Designing a nanobody against an Mth938-like protein

The target is an Mth938-like domain-containing protein from Rhodospirillales. Its sequence, possibly a single domain of that protein, is: MADSEPRAPAAGVPQVIQSYGGGGFRVAGQRHKGSLILHPRRAEPWPVAAGSDISLESLKGLLARDNAVEMLLVGCGPRFLAPPKDIAQAVRAAGAGLEWMTTAAACRTWNLLLVDERAVIAALIAVE

The binder is a nanobody that starts as: QVQLVETGGGLVQAGGSLRLSCAASGNTSSIVDFGWFRQAPGKQRELVAAIFGTGFTLYADSVKGRFTISRDNTKGSVYLQMNSLKPEDTAVYYCAAIGEDSVDFLDGYWGRGTQVTVSS

Co-folded model of the target and the binder:
């Protein structure tokens, strides 16, 4: 398996968001349905449909797997919802920053952060 | 149409400070986020700082702790306070603005730039 999906530009290509809406995202020339986890050079599905469904369990694997994570950026949907206190505490305990905003703002923020190839992970709730 | 005009650039000695201002005019109600970018001779334009409609601010690592972005919604102005300036901060500084429908500042509105020169 060396081409198109893992062997194509998507593996190691900067995951620039080109658009969002319609229940998904277009990132690095690829369409993704549903909510999305972005790493600087790869994307994975995030099976969380709405901002109100975001839980620590849905995010904590990102903190445990990557000791180098400098910032977790969360796009919580079309309207701002305050982050649950347990999520904020867990991110701080892992030594990372938490930035929590609407999905639209998170997409713009992600594209700017990606330029510097920082240790950033984004978790983005899909919006219509 | 939105127009952005930067002011406050100039020559300053290393260790000094400058405050850049960006005045937005025209159809500004559609703007949600502002950014300051800079371009040194022979280099690509790079992000310096951004301020989002949510209040979130973002800084390049090279300026974090030295520069502060702010906005005055009453005046429609955005500022960049630059402290502890270094010769490597020498560049043309651009103000940029973006509306809700875009995900990339490069597709937004841009000022013409103001020169900042930091002498040693």

The target site includes a helical stretch bearing R108, T109, N111, L112, L113 and D116, strand residues Q18, Y20, M71, E99 and M101, and loop residues V16, I17 and R118. Numbering runs sequentially along each chain and follows no antibody scheme.

Every structure and effect on binding here is computed by a predictive model, not measured. Each round edits the best nanobody so far, called the parent sequence.

Round 1. Problem: Binder L58 in CDR2 rests against target L112 and L113, while F34 in CDR1 and D101 in CDR3 make no stable contact. Should we expect F34M, L58K and D101R to boost binding? Solution: No, expect a steep decline, so the parent sequence stays. The model cannot place this variant reliably, which leaves no contacts to tell us which edit or combination is responsible.

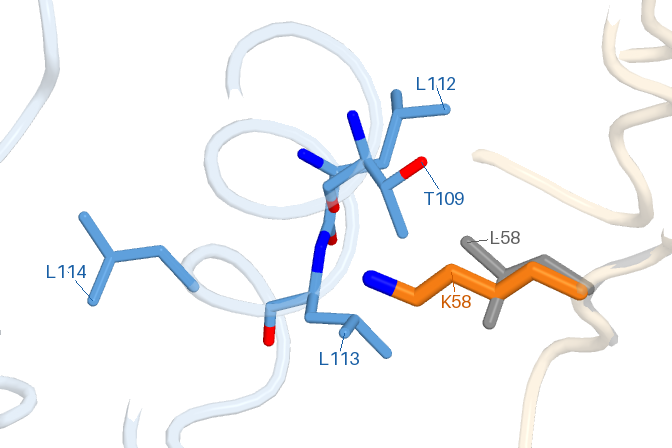
L58K, laid onto the parent's pose near target L112 and L113, with the old side chain gray, the new one orange and target residues blue. Dashes in these pictures mark polar contacts in a single prediction; some don't hold up in repeat predictions, and the text doesn't count them.

Round 2. Problem: Consider G53S in CDR2 and D104L in CDR3, where neither old residue steadily touches the target. Does the pair raise, lower or preserve binding? Solution: It raises predicted binding, and both edits enter the parent sequence. S53 still has no steady partner, but L104 now lies against target N111. Leucine is easier to shield from water than a charged aspartate, so it is the likelier contributor, though the edits are not tested apart.

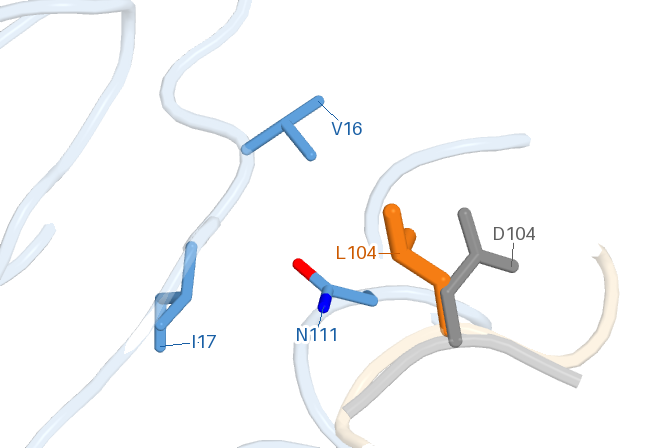
D104L with target V16, I17 and N111.

Round 3. Problem: In CDR3, S102 grazes target R108 and L104 leans on target N111. Are S102G and L104F tolerated without loss of affinity? Solution: No, much of the predicted affinity is lost, and no dependable complex emerges. Glycine may make the loop too flexible, or the phenyl ring may not fit where leucine does.

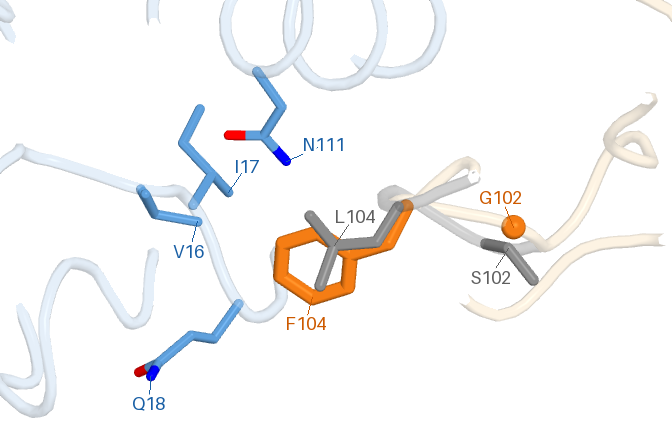
L104F and S102G with target V16, I17, Q18 and N111.

Round 4. Problem: D33 in CDR1 forms a salt bridge with target R108, and F56 in CDR2 sits against target M71, E99, T109 and L113. Would you expect D33S and F56I to loosen the binder's hold? Solution: Yes, the modelled hold loosens greatly, and the binder's position becomes uncertain. Serine has no charge to pair with arginine, and isoleucine covers less surface than phenylalanine. Either loss could account for the result.

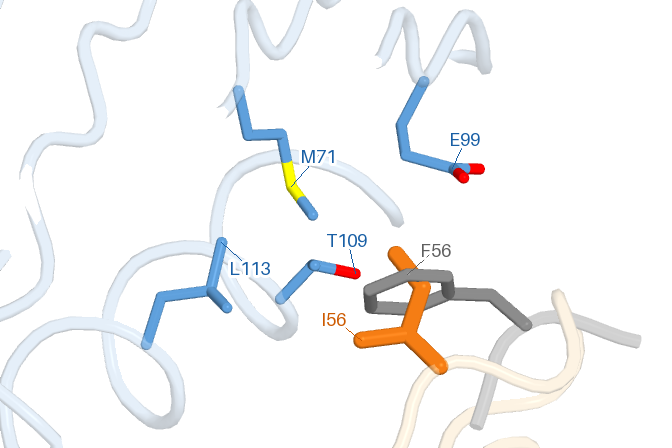
F56I with target M71, E99, T109 and L113.

Round 5. Problem: Binder L58 contacts target L112 and L113, and F105 in CDR3 also meets target L112. Should we expect L58F and F105T to boost binding? Solution: No, expect a large decline, with no trustworthy placement of the binder. A small, polar threonine probably covers the target leucine poorly, and a rigid ring at binder position 58 may add crowding.

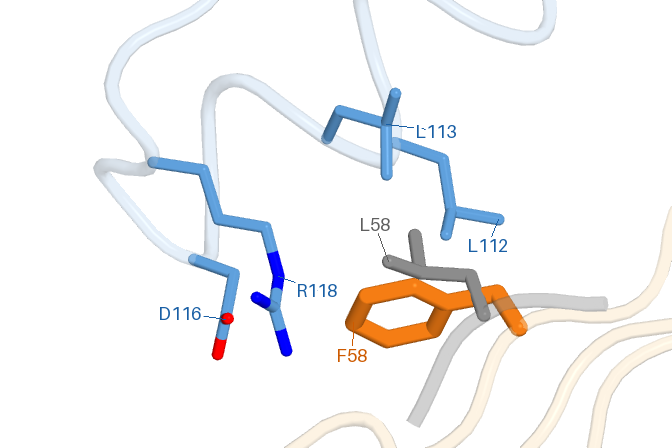
L58F with target L112, L113, D116 and R118.

Round 6. Problem: Consider T28I, I98L and L104D. T28 in CDR1 has no steady partner, while in CDR3, I98 lies against target R108 and L104 against target N111. Do these edits raise, lower or preserve binding? Solution: They lower predicted binding. I28 stays out of contact, L98 still meets target R108, and binder D33 now nestles against that arginine too. D104, however, loses the contact with target N111. This reverses an edit from round 2, making the return to aspartate the likeliest cause.

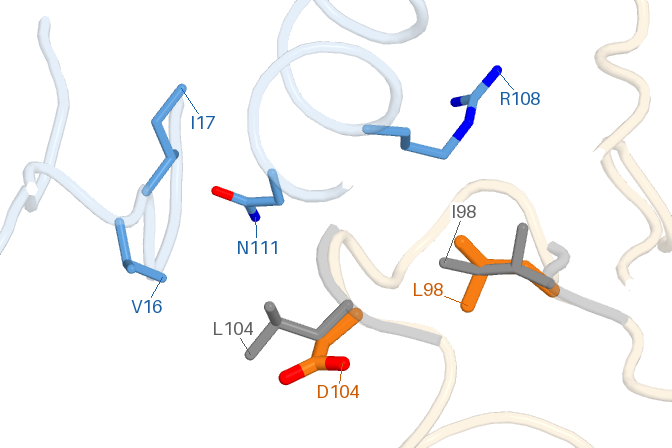
L104D and I98L with target V16, I17, R108 and N111.

Round 7. Problem: A50 in CDR2 just brushes target L112. In CDR3, G99 grazes target R108, and E100 grazes target Y20 and R108. Are A50Q, G99R and E100D tolerated without loss of affinity? Solution: No, computed affinity falls sharply, and the model finds no convincing arrangement. Two tiny residues become long ones where room may be scarce, and the new arginine might repel target R108. The shorter acid at binder position 100 could also contribute.

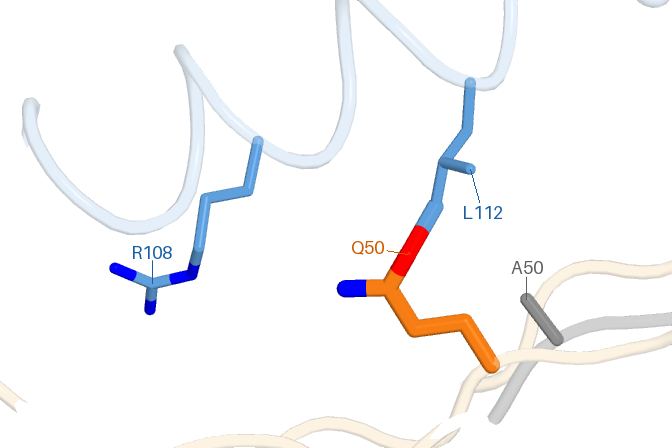
A50Q with target R108 and L112.

Round 8. Problem: Binder A50 lightly touches target L112, and binder L58 covers target L112 and L113. Would you expect A50V and L58W to loosen the hold? Solution: Yes, the predicted hold is far weaker, with no reliable structure to inspect. Both edits add hydrophobic bulk beside the same target leucine. The chemistry looks compatible, so the trouble is plausibly one of size or shape.

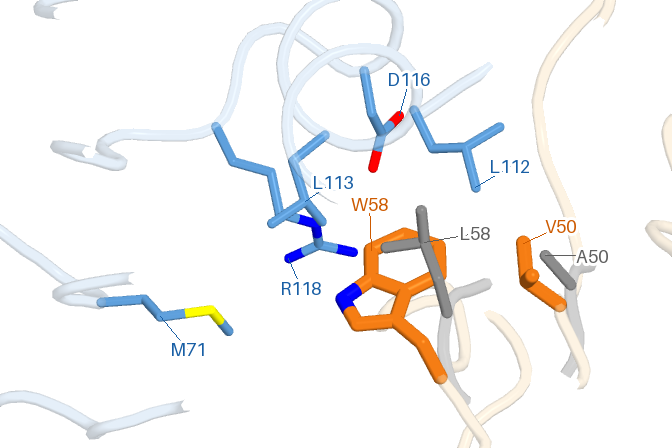
L58W and A50V with target M71, L112, L113 and D116.

Round 9. Problem: V32 in CDR1 rests on target R108, the backbone of Y59 in CDR2 hydrogen-bonds to target R118, and binder L104 meets target N111. Should we expect V32I, Y59R and L104I to boost binding? Solution: No, expect a decline. I32 keeps its contact and R59 keeps the backbone bond, but I104 only skims target I17 and N111. Isoleucine branches closer to the backbone than leucine and may fit this spot less well, although the other edits cannot be cleared.

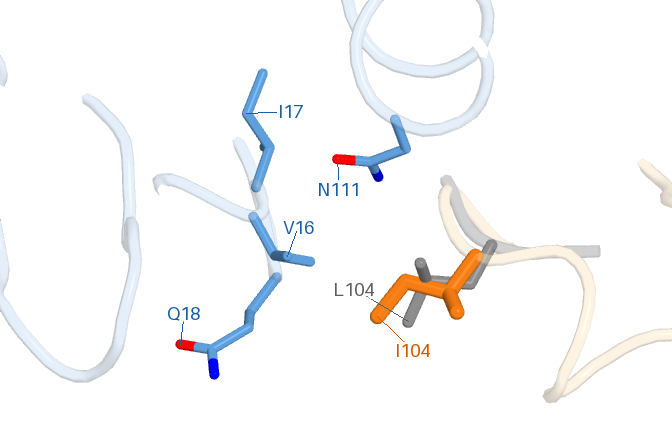
L104I with target V16, I17, Q18 and N111.

Round 10. Problem: Consider I98A and L104I, which replace CDR3 residues lying against target R108 and N111, respectively. Do they raise, lower or preserve binding? Solution: They lower predicted binding drastically, and the binder cannot be placed with confidence. Round 9 also contains L104I and suffers less, which casts suspicion on I98A. Alanine is probably too short to support the target arginine's side chain.

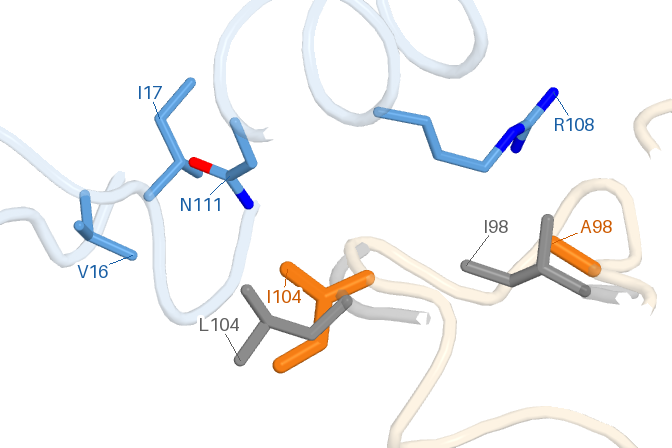
L104I and I98A with target V16, I17, R108 and N111.

Round 11. Problem: F52 in CDR2 sits on target T109 and L112, binder I98 meets target R108, and binder D101 has no stable contact. Are F52I, I98L and D101R tolerated without loss of affinity? Solution: Yes, predicted affinity even improves, and all three join the parent sequence. I52 lies against target M101 and T109, L98 stays on target R108, and R101 has no steady partner. Nearby, binder A50 settles onto target L112, while binder D33 presses against target R108 and binder S53 hydrogen-bonds to it. Replacing the ring with a smaller hydrophobic group may let CDR2 sit closer, but no single edit can claim the gain.

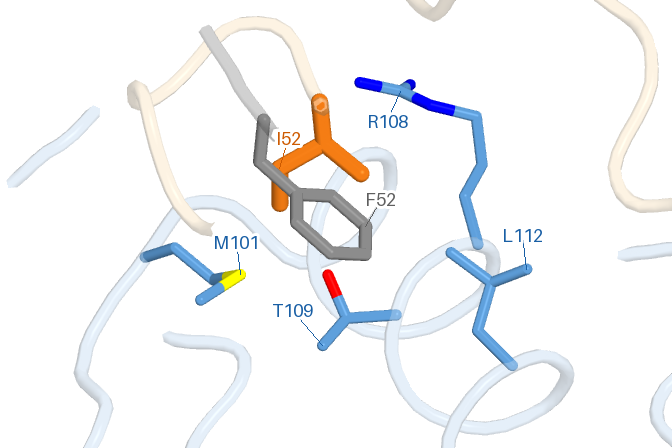
F52I with target M101, R108, T109 and L112.

Round 12. Problem: Binder V32 rests on target R108, binder S102 grazes it, and binder F105 covers target L112. Would you expect V32W, S102K and F105N to loosen the hold? Solution: Yes, the modelled hold loosens severely. K102 lies against target Y20, pairs with it backbone to backbone, and hydrogen-bonds to the backbone of target E128. Binder L104 gains contacts with target I17, Q18 and Y20. Yet N105 leaves target L112, W32 hardly reaches target R108, and binder I52, L98 and V103 lose their packing against target M101, R108 and Q18, respectively. The new contacts apparently cannot repay the lost hydrophobic ones.

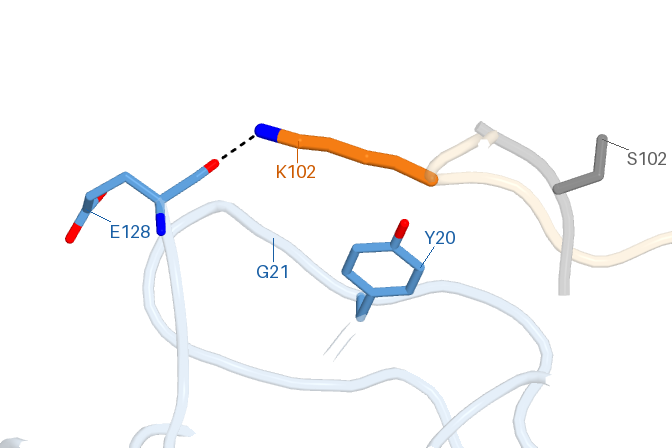
S102K with target Y20, G21 and E128, the old binder laid onto the new pose.

Round 13. Problem: Binder A50 and F105 both contact target L112, and binder I52 meets target M101 and T109. Should we expect A50V, I52T and F105A to boost binding? Solution: No, expect a major decline, with no credible complex. Two edits remove hydrophobic surface, while valine may crowd a space that suits alanine. As in rounds 5 and 12, losing F105 accompanies a large drop, though never as the only edit.

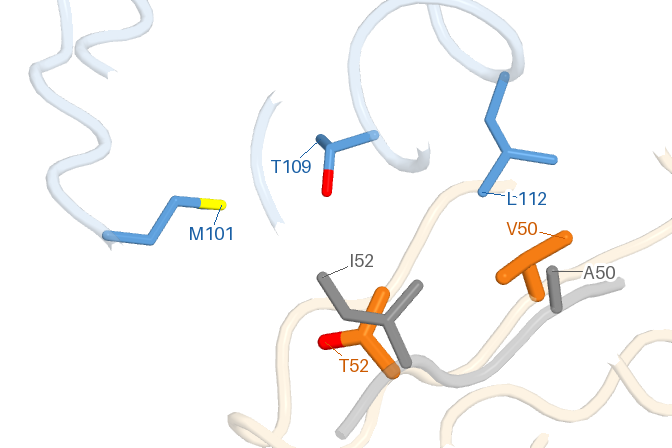
I52T and A50V with target M101, T109 and L112.

Round 14. Problem: Consider I52K and V103Y. I52 lies on target M101 and T109, while V103 in CDR3 sits against target Q18 and Y20 and hydrogen-bonds through its backbone to target N111. Does the pair raise, lower or preserve binding? Solution: It greatly lowers computed binding and leaves the pose unresolved. Lysine may put a charge where it is poorly solvated, and tyrosine may be too large for the valine's niche.

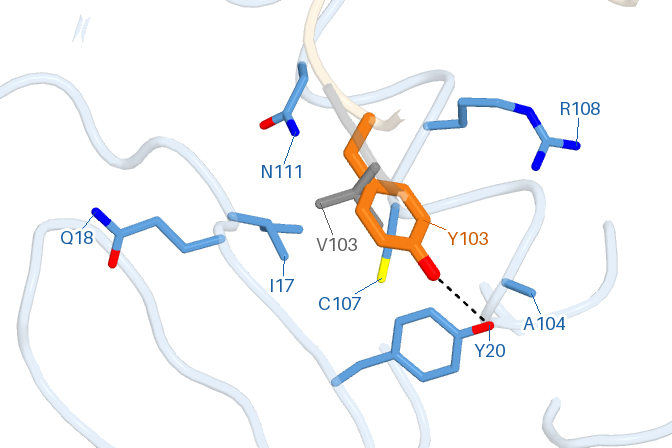
V103Y with target Q18, Y20, R108 and N111.

Round 15. Problem: Binder I52 contacts target M101 and T109, and its neighbour S53 hydrogen-bonds to target R108. Are I52R and S53P tolerated without loss of affinity? Solution: No, the predicted loss is large. R52 lies against target A105 and T109 and hydrogen-bonds to both, and binder V103 gains contact with target C107 and R108. But P53 loses the serine's hydrogen bond, binder D33 no longer presses on target R108, and binder F56 loses target M71 and T109. The long arginine, the rigid proline or both probably disturb how CDR2 sits.

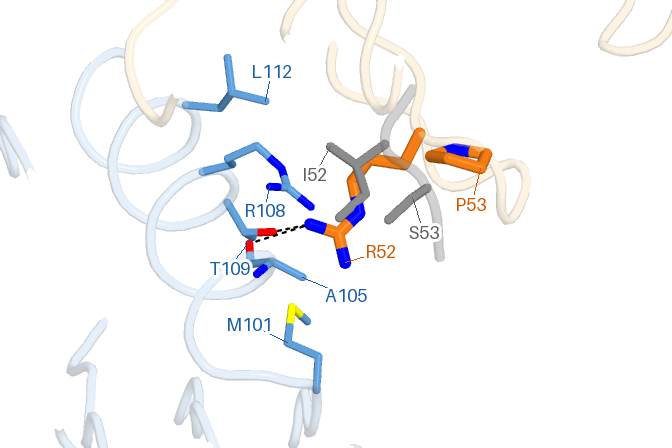
I52R and S53P with target M101, A105, R108 and T109.

Round 16. Problem: Binder V32 leans on target R108, and binder V103 on target Q18 and Y20, with a backbone bond to target N111. Would you expect V32D and V103N to loosen the hold? Solution: Yes, the predicted hold is much looser. D32 stays against target R108 and adds a salt bridge, but binder S53 loses its bond to that arginine. N103 keeps the bond to target N111 and trades its packing for hydrogen bonds to the backbone of target I17 and Q18. Polar groups must shed water to make such bonds, which may cost more than it returns here.

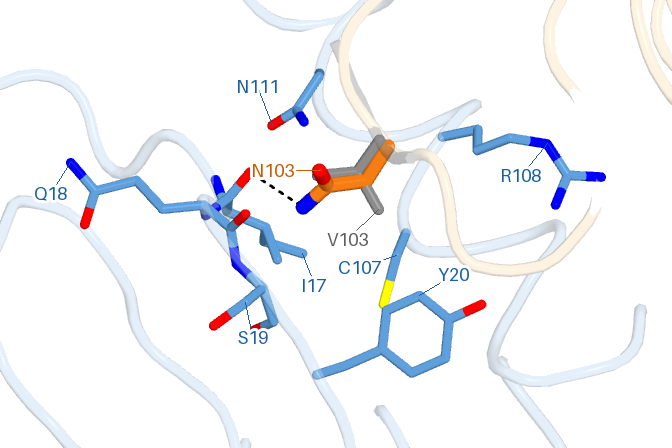
V103N with target I17, Q18, Y20 and N111.

Round 17. Problem: In the parent sequence, V32 offers target R108 a nonpolar surface. Should we expect V32D alone to boost binding? Solution: No, expect a decline. D32 keeps the contact and forms a salt bridge, and binder R101 gains a hydrogen bond to the backbone of target E128, so the contacts do not explain the loss. Perhaps a second acid beside binder D33 costs too much in repulsion and lost hydration. The drop is milder than in round 16, suggesting that V103N does its own harm there.

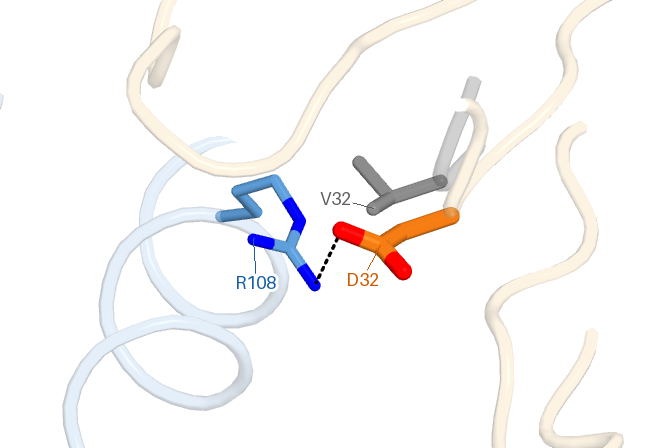
V32D with target R108.

Round 18. Problem: Consider L58K alone, replacing the CDR2 leucine that lies against target L112 and L113. Does it raise, lower or preserve binding? Solution: It raises predicted binding, and the edit is kept. K58 gives up the leucine's contacts and forms a salt bridge with target D116. Elsewhere, binder L104 gains target V16 and binder F56 loses target M71. The flexible lysine probably succeeds by reaching an acid beside the hydrophobic patch. Since L58K and D101R both appear in this improved design, the loss in round 1 may stem from F34M or from the different surrounding sequence.

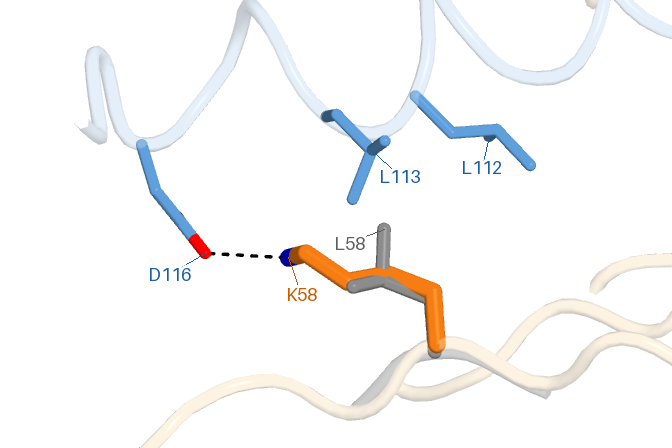
L58K with target L112, L113 and D116.

The best design carries F52I, G53S, L58K, I98L, D101R and D104L. It is predicted to bind far better than the starting nanobody, with a confidently modelled interface. Its sequence is: QVQLVETGGGLVQAGGSLRLSCAASGNTSSIVDFGWFRQAPGKQRELVAAIISTGFTKYADSVKGRFTISRDNTKGSVYLQMNSLKPEDTAVYYCAALGERSVLFLDGYWGRGTQVTVSS

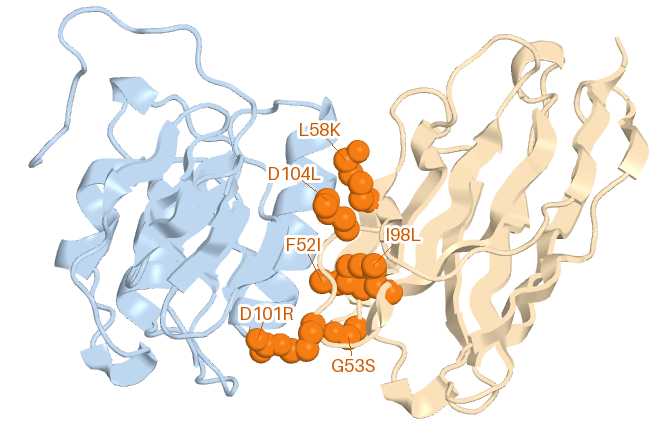
The whole final complex, with the target pale blue, the binder pale orange and side chains that differ from the start as orange spheres.

What, then, does this target want? The predictions favor surrounding target R108 with mixed chemistry: one acid at binder position 33, a hydrogen-bonding serine at 53, and aliphatic side chains at 32 and 98. They favor covering the target's hydrophobic surface with well-sized groups: binder A50 and F105 on target L112, binder I52 on target M101, and the ring of binder F56 on target E99, T109 and L113. In CDR3, valine at 103 suits the surface around target Q18 and Y20, and leucine at 104 suits target V16 and N111. Lysine at binder position 58, paired with target D116, is the one gain traced to a single edit.

The predictions disfavor a second acid at binder position 32. With less certainty, because the edits come in groups, they also disfavor extra bulk at 50, aromatic rings at 58, polar or charged replacements at 52 and 103, and smaller side chains at 98 and 105. Above all, they warn against giving up well-fitted packing merely to add hydrogen bonds.